Q: What surface of the target does this antibody Fv cover?

A: A patch of strands and loops on SSCRP, a protein from Clavicipitaceae, mixing charged, polar and hydrophobic side chains. All structures and binding effects here are computed, not measured.

Q: The target sequence is MLAIRMLASVAALATATHALTIRNAHVADFRLYGEQGCFADNQGIWTVISEDFAPNECKGLNGYVPRSIRNQDTNPGCTLSFYTDEACSTAGKRDCAPGQCCDSAQGWKAWSMVC

The starting binder is VH: QVQLVQSGAEVKKPGSSVKVSCKASGGSFNNRDVSWVRQAPGQGLEWMGWIRPKFGLTNYAQKFQGRVIITADESSNTAYMELNSLKSEDTAVYYCAKEQEPIFGTGGKLYDFALDIWGQGTMVTVSS VL: DIVLTQTPLSLPVSLGDQASISCRSSQSLLNSRGNNLLHWYLQKPGQSPKLLIYKASNRYSGVPDRFSGSGSGTDFTLKISRVEAEDLGVYFCSQALNDPPITFGAGTKLELK

How are residues named?

A: Numbering runs sequentially along each chain. HC and LC mark the binder's heavy and light chains; unmarked residues are the target's.

Q: The first round puts glutamine in place of HC Asp33, which hydrogen-bonds to Gln72, and glycine in place of HC Glu99, which salt-bridges Arg31. How does that compare with the start?

A: Its predicted affinity falls short. The glutamine hydrogen-bonds to Arg31, but the glycine makes no steady contact. Removing two acids near that positive charge probably costs attraction.

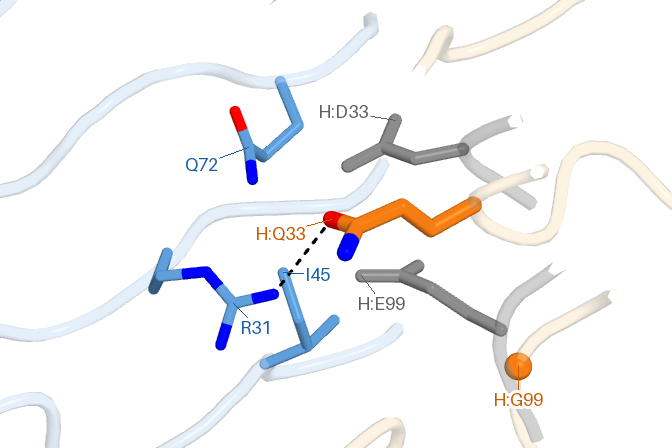
Glutamine in place of HC Asp33 and glycine in place of HC Glu99 near Arg31 and Gln72, with old side chains gray, new ones orange and target residues blue. Here and below, any dashes link polar atoms that lie close in one sampled model; the text follows the consensus of the predictions, so the two can differ.

Q: Would asparagine in place of HC Arg32, which salt-bridges Asp29, and isoleucine in place of HC Leu110, which lies against Leu32, Ile45, Trp46 and Tyr64, hurt the grip?

A: No, binding should hold about steady. The salt bridge goes, while isoleucine fills the same hydrophobic patch, trading Ile45 for Gly44. A new bridge from LC Asp99 to Arg31 may compensate.

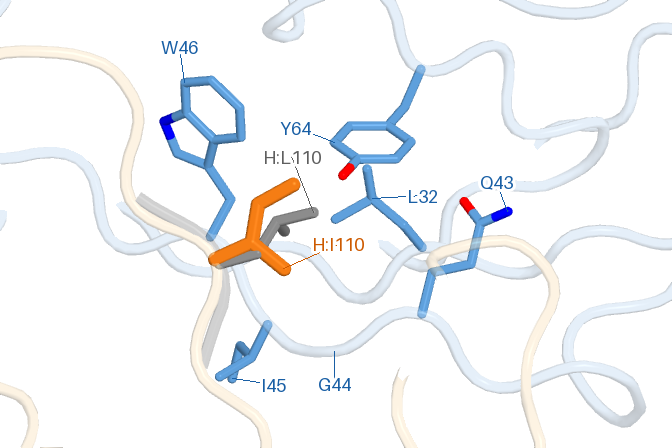
Isoleucine in place of HC Leu110, beside Leu32, Gly44, Trp46 and Tyr64.

Q: HC Lys54 salt-bridges Asp73 and hydrogen-bonds to Asn75; LC Asn31 bonds to the Asn42 backbone. What is the effect of isoleucine and lysine, respectively, in their place?

A: Strongly negative, by prediction. No reliable binding arrangement emerges, so lost polar contacts are only a guess at the cause.

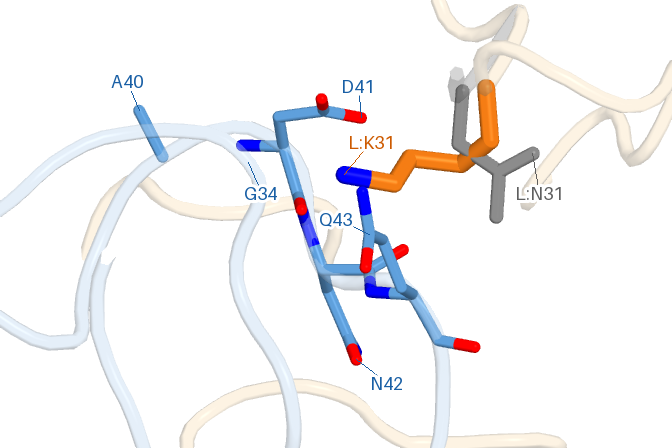
Lysine in place of LC Asn31, laid onto the earlier pose near Asp41, Asn42 and Gln43.

Q: I only have budget for improvements. Does phenylalanine in place of HC Asn31, which touches His26, qualify alongside isoleucine in place of LC Ser32, which hydrogen-bonds to Asp41 and Gln43?

A: It doesn't; predicted binding drops sharply, and the binder cannot be placed with confidence. Isoleucine lacks serine's hydroxyl, which may matter, though neither swap is isolated.

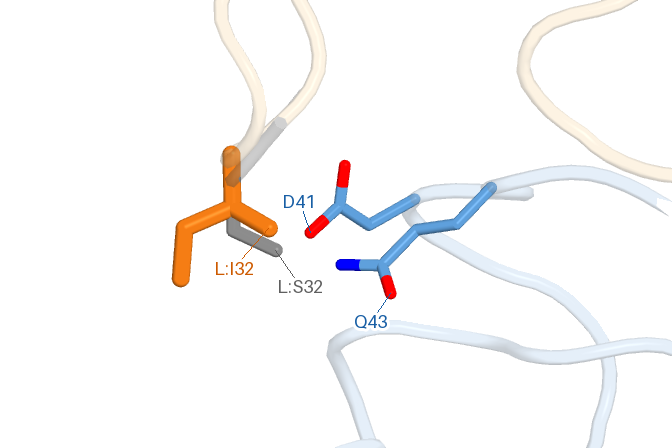
Isoleucine in place of LC Ser32, beside Asp41 and Gln43.

Q: LC Asn98 rests on Phe39 and Ala40, and LC Asp99 pairs backbones with Phe39. Would proline and serine, respectively, make the binder stickier?

A: No, likely far less sticky, with no trustworthy pose. Proline restricts the backbone and might distort this loop.

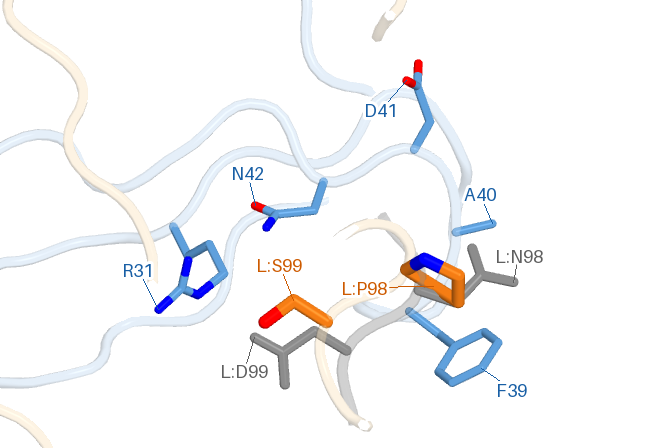
Proline in place of LC Asn98 and serine in place of LC Asp99, near Phe39 and Ala40.

Q: How does leucine in place of HC Lys54, the partner of Asp73 and Asn75, compare when joined by serine in place of HC Asp112, which grazes Asn42 and Gly44?

A: It falls far short of the start in predicted affinity. Leucine only brushes Asp73, serine has no steady partner, and HC Tyr111 loses its backbone bond to Ile45. Both hydrophobic replacements for HC Lys54 accompany large losses, suggesting its charge matters.

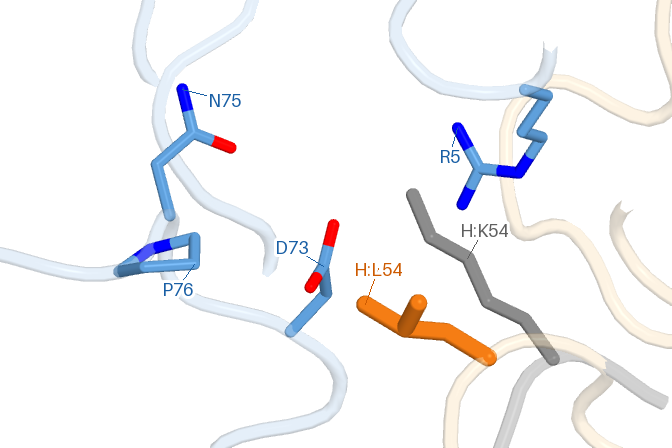
Leucine in place of HC Lys54, near Asp73 and Asn75.

Q: Would isoleucine in place of HC Asp33, bonded to Gln72, and tyrosine in place of LC Asp99, backbone-paired with Phe39, hurt the grip?

A: Yes, modelled binding weakens greatly. Tyrosine hydrogen-bonds to Arg31, but the Phe39 pairing goes and isoleucine hardly reaches Gln72. Again, losing two acids near Arg31 may be responsible.

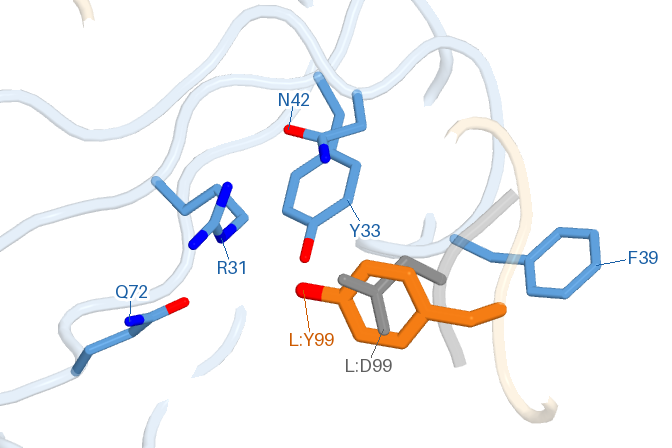
Tyrosine in place of LC Asp99, near Arg31 and Phe39.

Q: Isoleucine in place of HC Leu110, on the Trp46 patch, returns with arginine in place of HC Phe113, which has no steady target contact. What is the effect?

A: Positive in the predictions, so both swaps carry forward. Isoleucine packs as it did earlier, HC Asp33 gains a salt bridge to Arg31, and HC Trp50 meets Gln72. The new arginine sits near Arg31, a like charge, so its own contacts don't explain the gain.

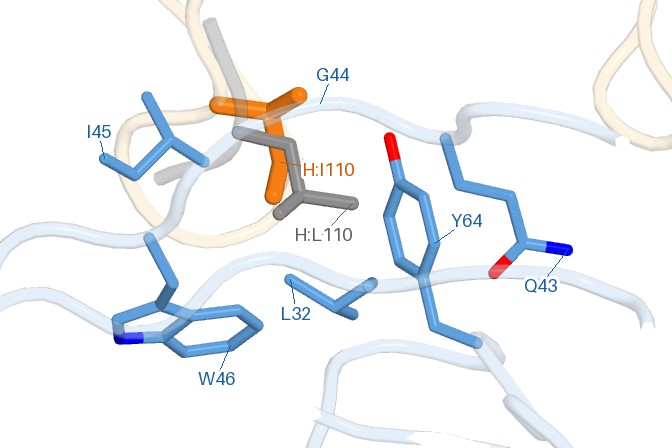
Isoleucine in place of HC Leu110, among Leu32, Gly44, Trp46 and Tyr64.

Q: Does tyrosine in place of HC Asn31, against His26, with phenylalanine in place of HC Asp112, now just skimming Gly44, qualify as an improvement?

A: It qualifies; predicted binding goes up, and this becomes the best design so far. Tyrosine keeps the His26 contact, phenylalanine lies against Gln43 and Gly44, and LC Pro100 reaches Phe39. The rings plausibly bury more surface, though their shares are unknown.

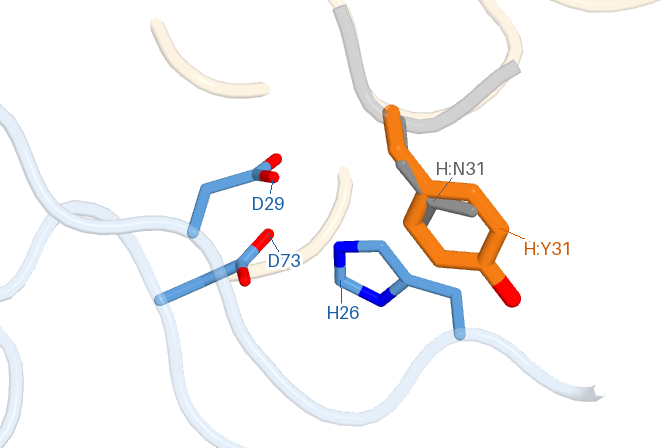
Tyrosine in place of HC Asn31, beside His26.

Q: LC Arg33 leans on Gln43 and Tyr64 and bonds to the Gly63 backbone; LC Ala96 bonds through its backbone to Asn42. Would lysine and aspartate, respectively, be stickier?

A: No, likely about unchanged, so neither is kept. Lysine, also long and positive, reproduces arginine's contacts. Aspartate adds a hydrogen bond to Asn42 without evident benefit.

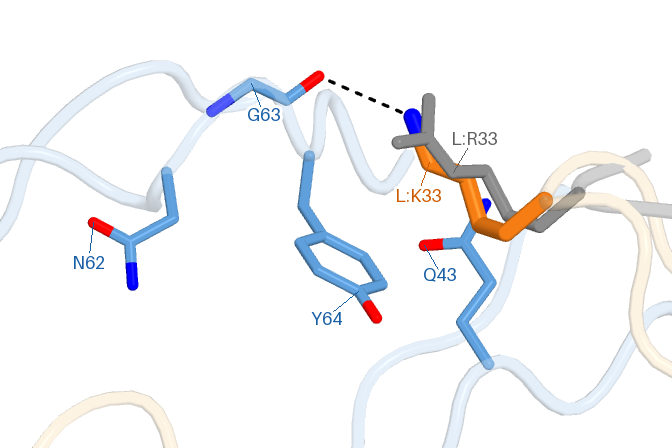
Lysine in place of LC Arg33, beside Gln43, Gly63 and Tyr64.

Q: How does arginine in place of HC Tyr31, on His26, with lysine in place of LC Pro100, on Phe39, compare with the best design so far?

A: It is predicted to fall short. Both contacts persist and arginine adds hydrogen bonds to His26 and Gln72, but HC Arg52 loses its salt bridges to Asp29 and Asp73. Either swap could be unsettling the fit.

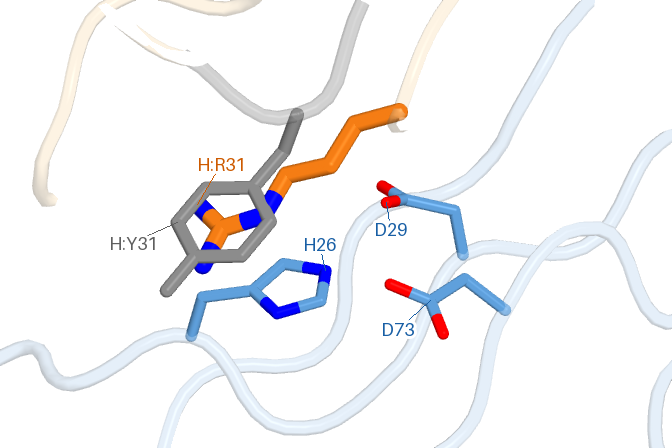
Arginine in place of HC Tyr31, near His26, Asp29 and Asp73.

Q: Would that same swap at HC Tyr31 hurt if paired with lysine in place of LC Arg33, which contacts Gln43, Gly63 and Tyr64?

A: No, binding should stay about level, leaving the best design so far unchanged. Lysine preserves those contacts; arginine salt-bridges Asp73 and bonds to His26, Val27 and Asn75. Arginine thus seems tolerable, casting suspicion on the previous round's loss of LC Pro100.

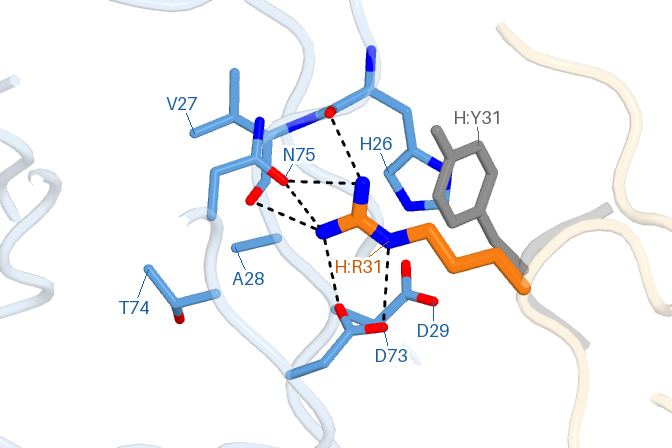
Arginine in place of HC Tyr31, near His26, Val27, Asp73 and Asn75.

Q: What is the effect of glutamine in place of HC Tyr31, on His26, and glutamate in place of HC Arg52, which touches Gln72 and bridges Asp29 and Asp73 near the like-charged Arg31?

A: Negative, as computed, and the pose shifts. Glutamine moves to Gln72 and Asp73, while glutamate only grazes Arg70 and Gln72. The two target aspartates probably repel another acid.

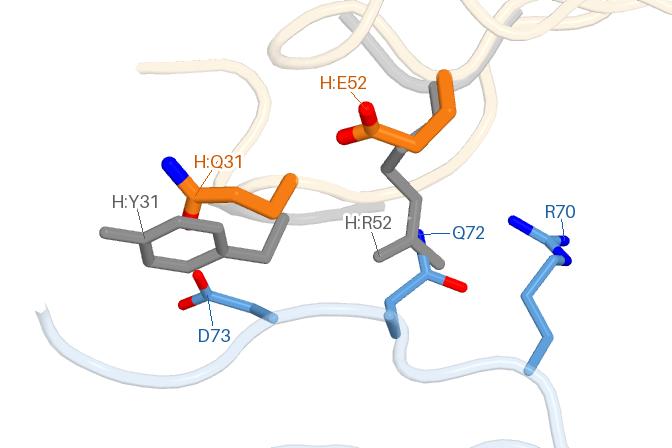
Glutamate in place of HC Arg52 and glutamine in place of HC Tyr31, near Arg70, Gln72 and Asp73, with the old binder laid onto the new pose.

Q: Does tyrosine in place of that same HC Arg52 qualify, together with aspartate in place of LC Ala96, backbone-bonded to Asn42?

A: It qualifies; predicted binding rises, and both swaps stay. Tyrosine lies against Gln72 and Asp73 and hydrogen-bonds to the latter, while aspartate adds its bond to Asn42. Tyrosine may help by sparing Arg31 a neighbouring positive charge. The aspartate appeared in a neutral round earlier, which points toward tyrosine without isolating it.

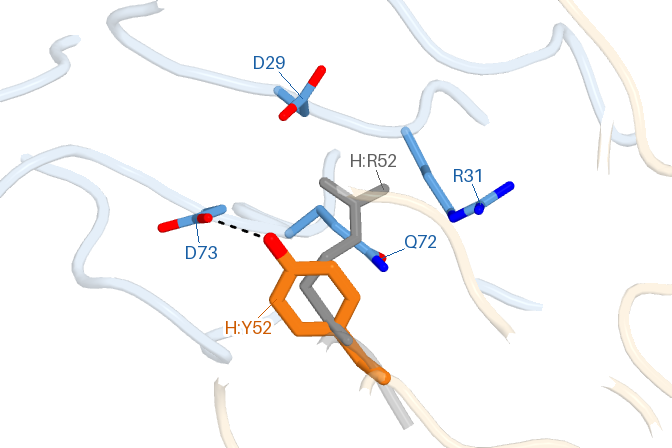
Tyrosine in place of HC Arg52, near Arg31, Gln72 and Asp73.

Q: Which design is best overall?

A: This one, with a confidently modelled interface and far better predicted binding than the start. It carries HC Tyr31, HC Tyr52, HC Ile110, HC Phe112, HC Arg113 and LC Asp96.

Its sequence is VH: QVQLVQSGAEVKKPGSSVKVSCKASGGSFNYRDVSWVRQAPGQGLEWMGWIYPKFGLTNYAQKFQGRVIITADESSNTAYMELNSLKSEDTAVYYCAKEQEPIFGTGGKIYFRALDIWGQGTMVTVSS VL: DIVLTQTPLSLPVSLGDQASISCRSSQSLLNSRGNNLLHWYLQKPGQSPKLLIYKASNRYSGVPDRFSGSGSGTDFTLKISRVEAEDLGVYFCSQDLNDPPITFGAGTKLELK

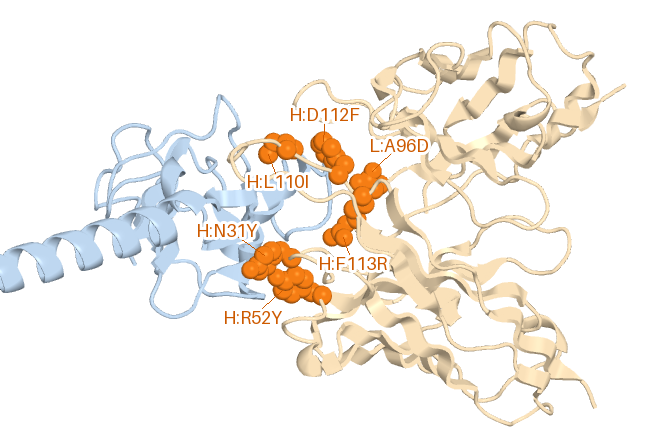
The final complex, target pale blue and binder pale orange, with changed side chains as orange spheres.

Q: What does this target want from a binder?

A: With the caveat that every swap came paired, the predictions favor acids at HC 33 and HC 99 facing Arg31, and lysine at HC 54 facing Asp73. They favor a branched hydrophobic residue at HC 110 against Trp46 and Tyr64, and aromatic rings at HC 31, HC 52 and HC 112, although arginine seems tolerated at HC 31.

The light chain appears to need its hydrogen bonds along Phe39 to Gln43, from LC Asn31, LC Ser32 and LC Asp99, while LC 33 accepts either arginine or lysine. The predictions argue against stripping acids from around Arg31, an acid at HC 52, hydrophobic residues at HC 54 or LC 32, and disturbing LC 98 to LC 100.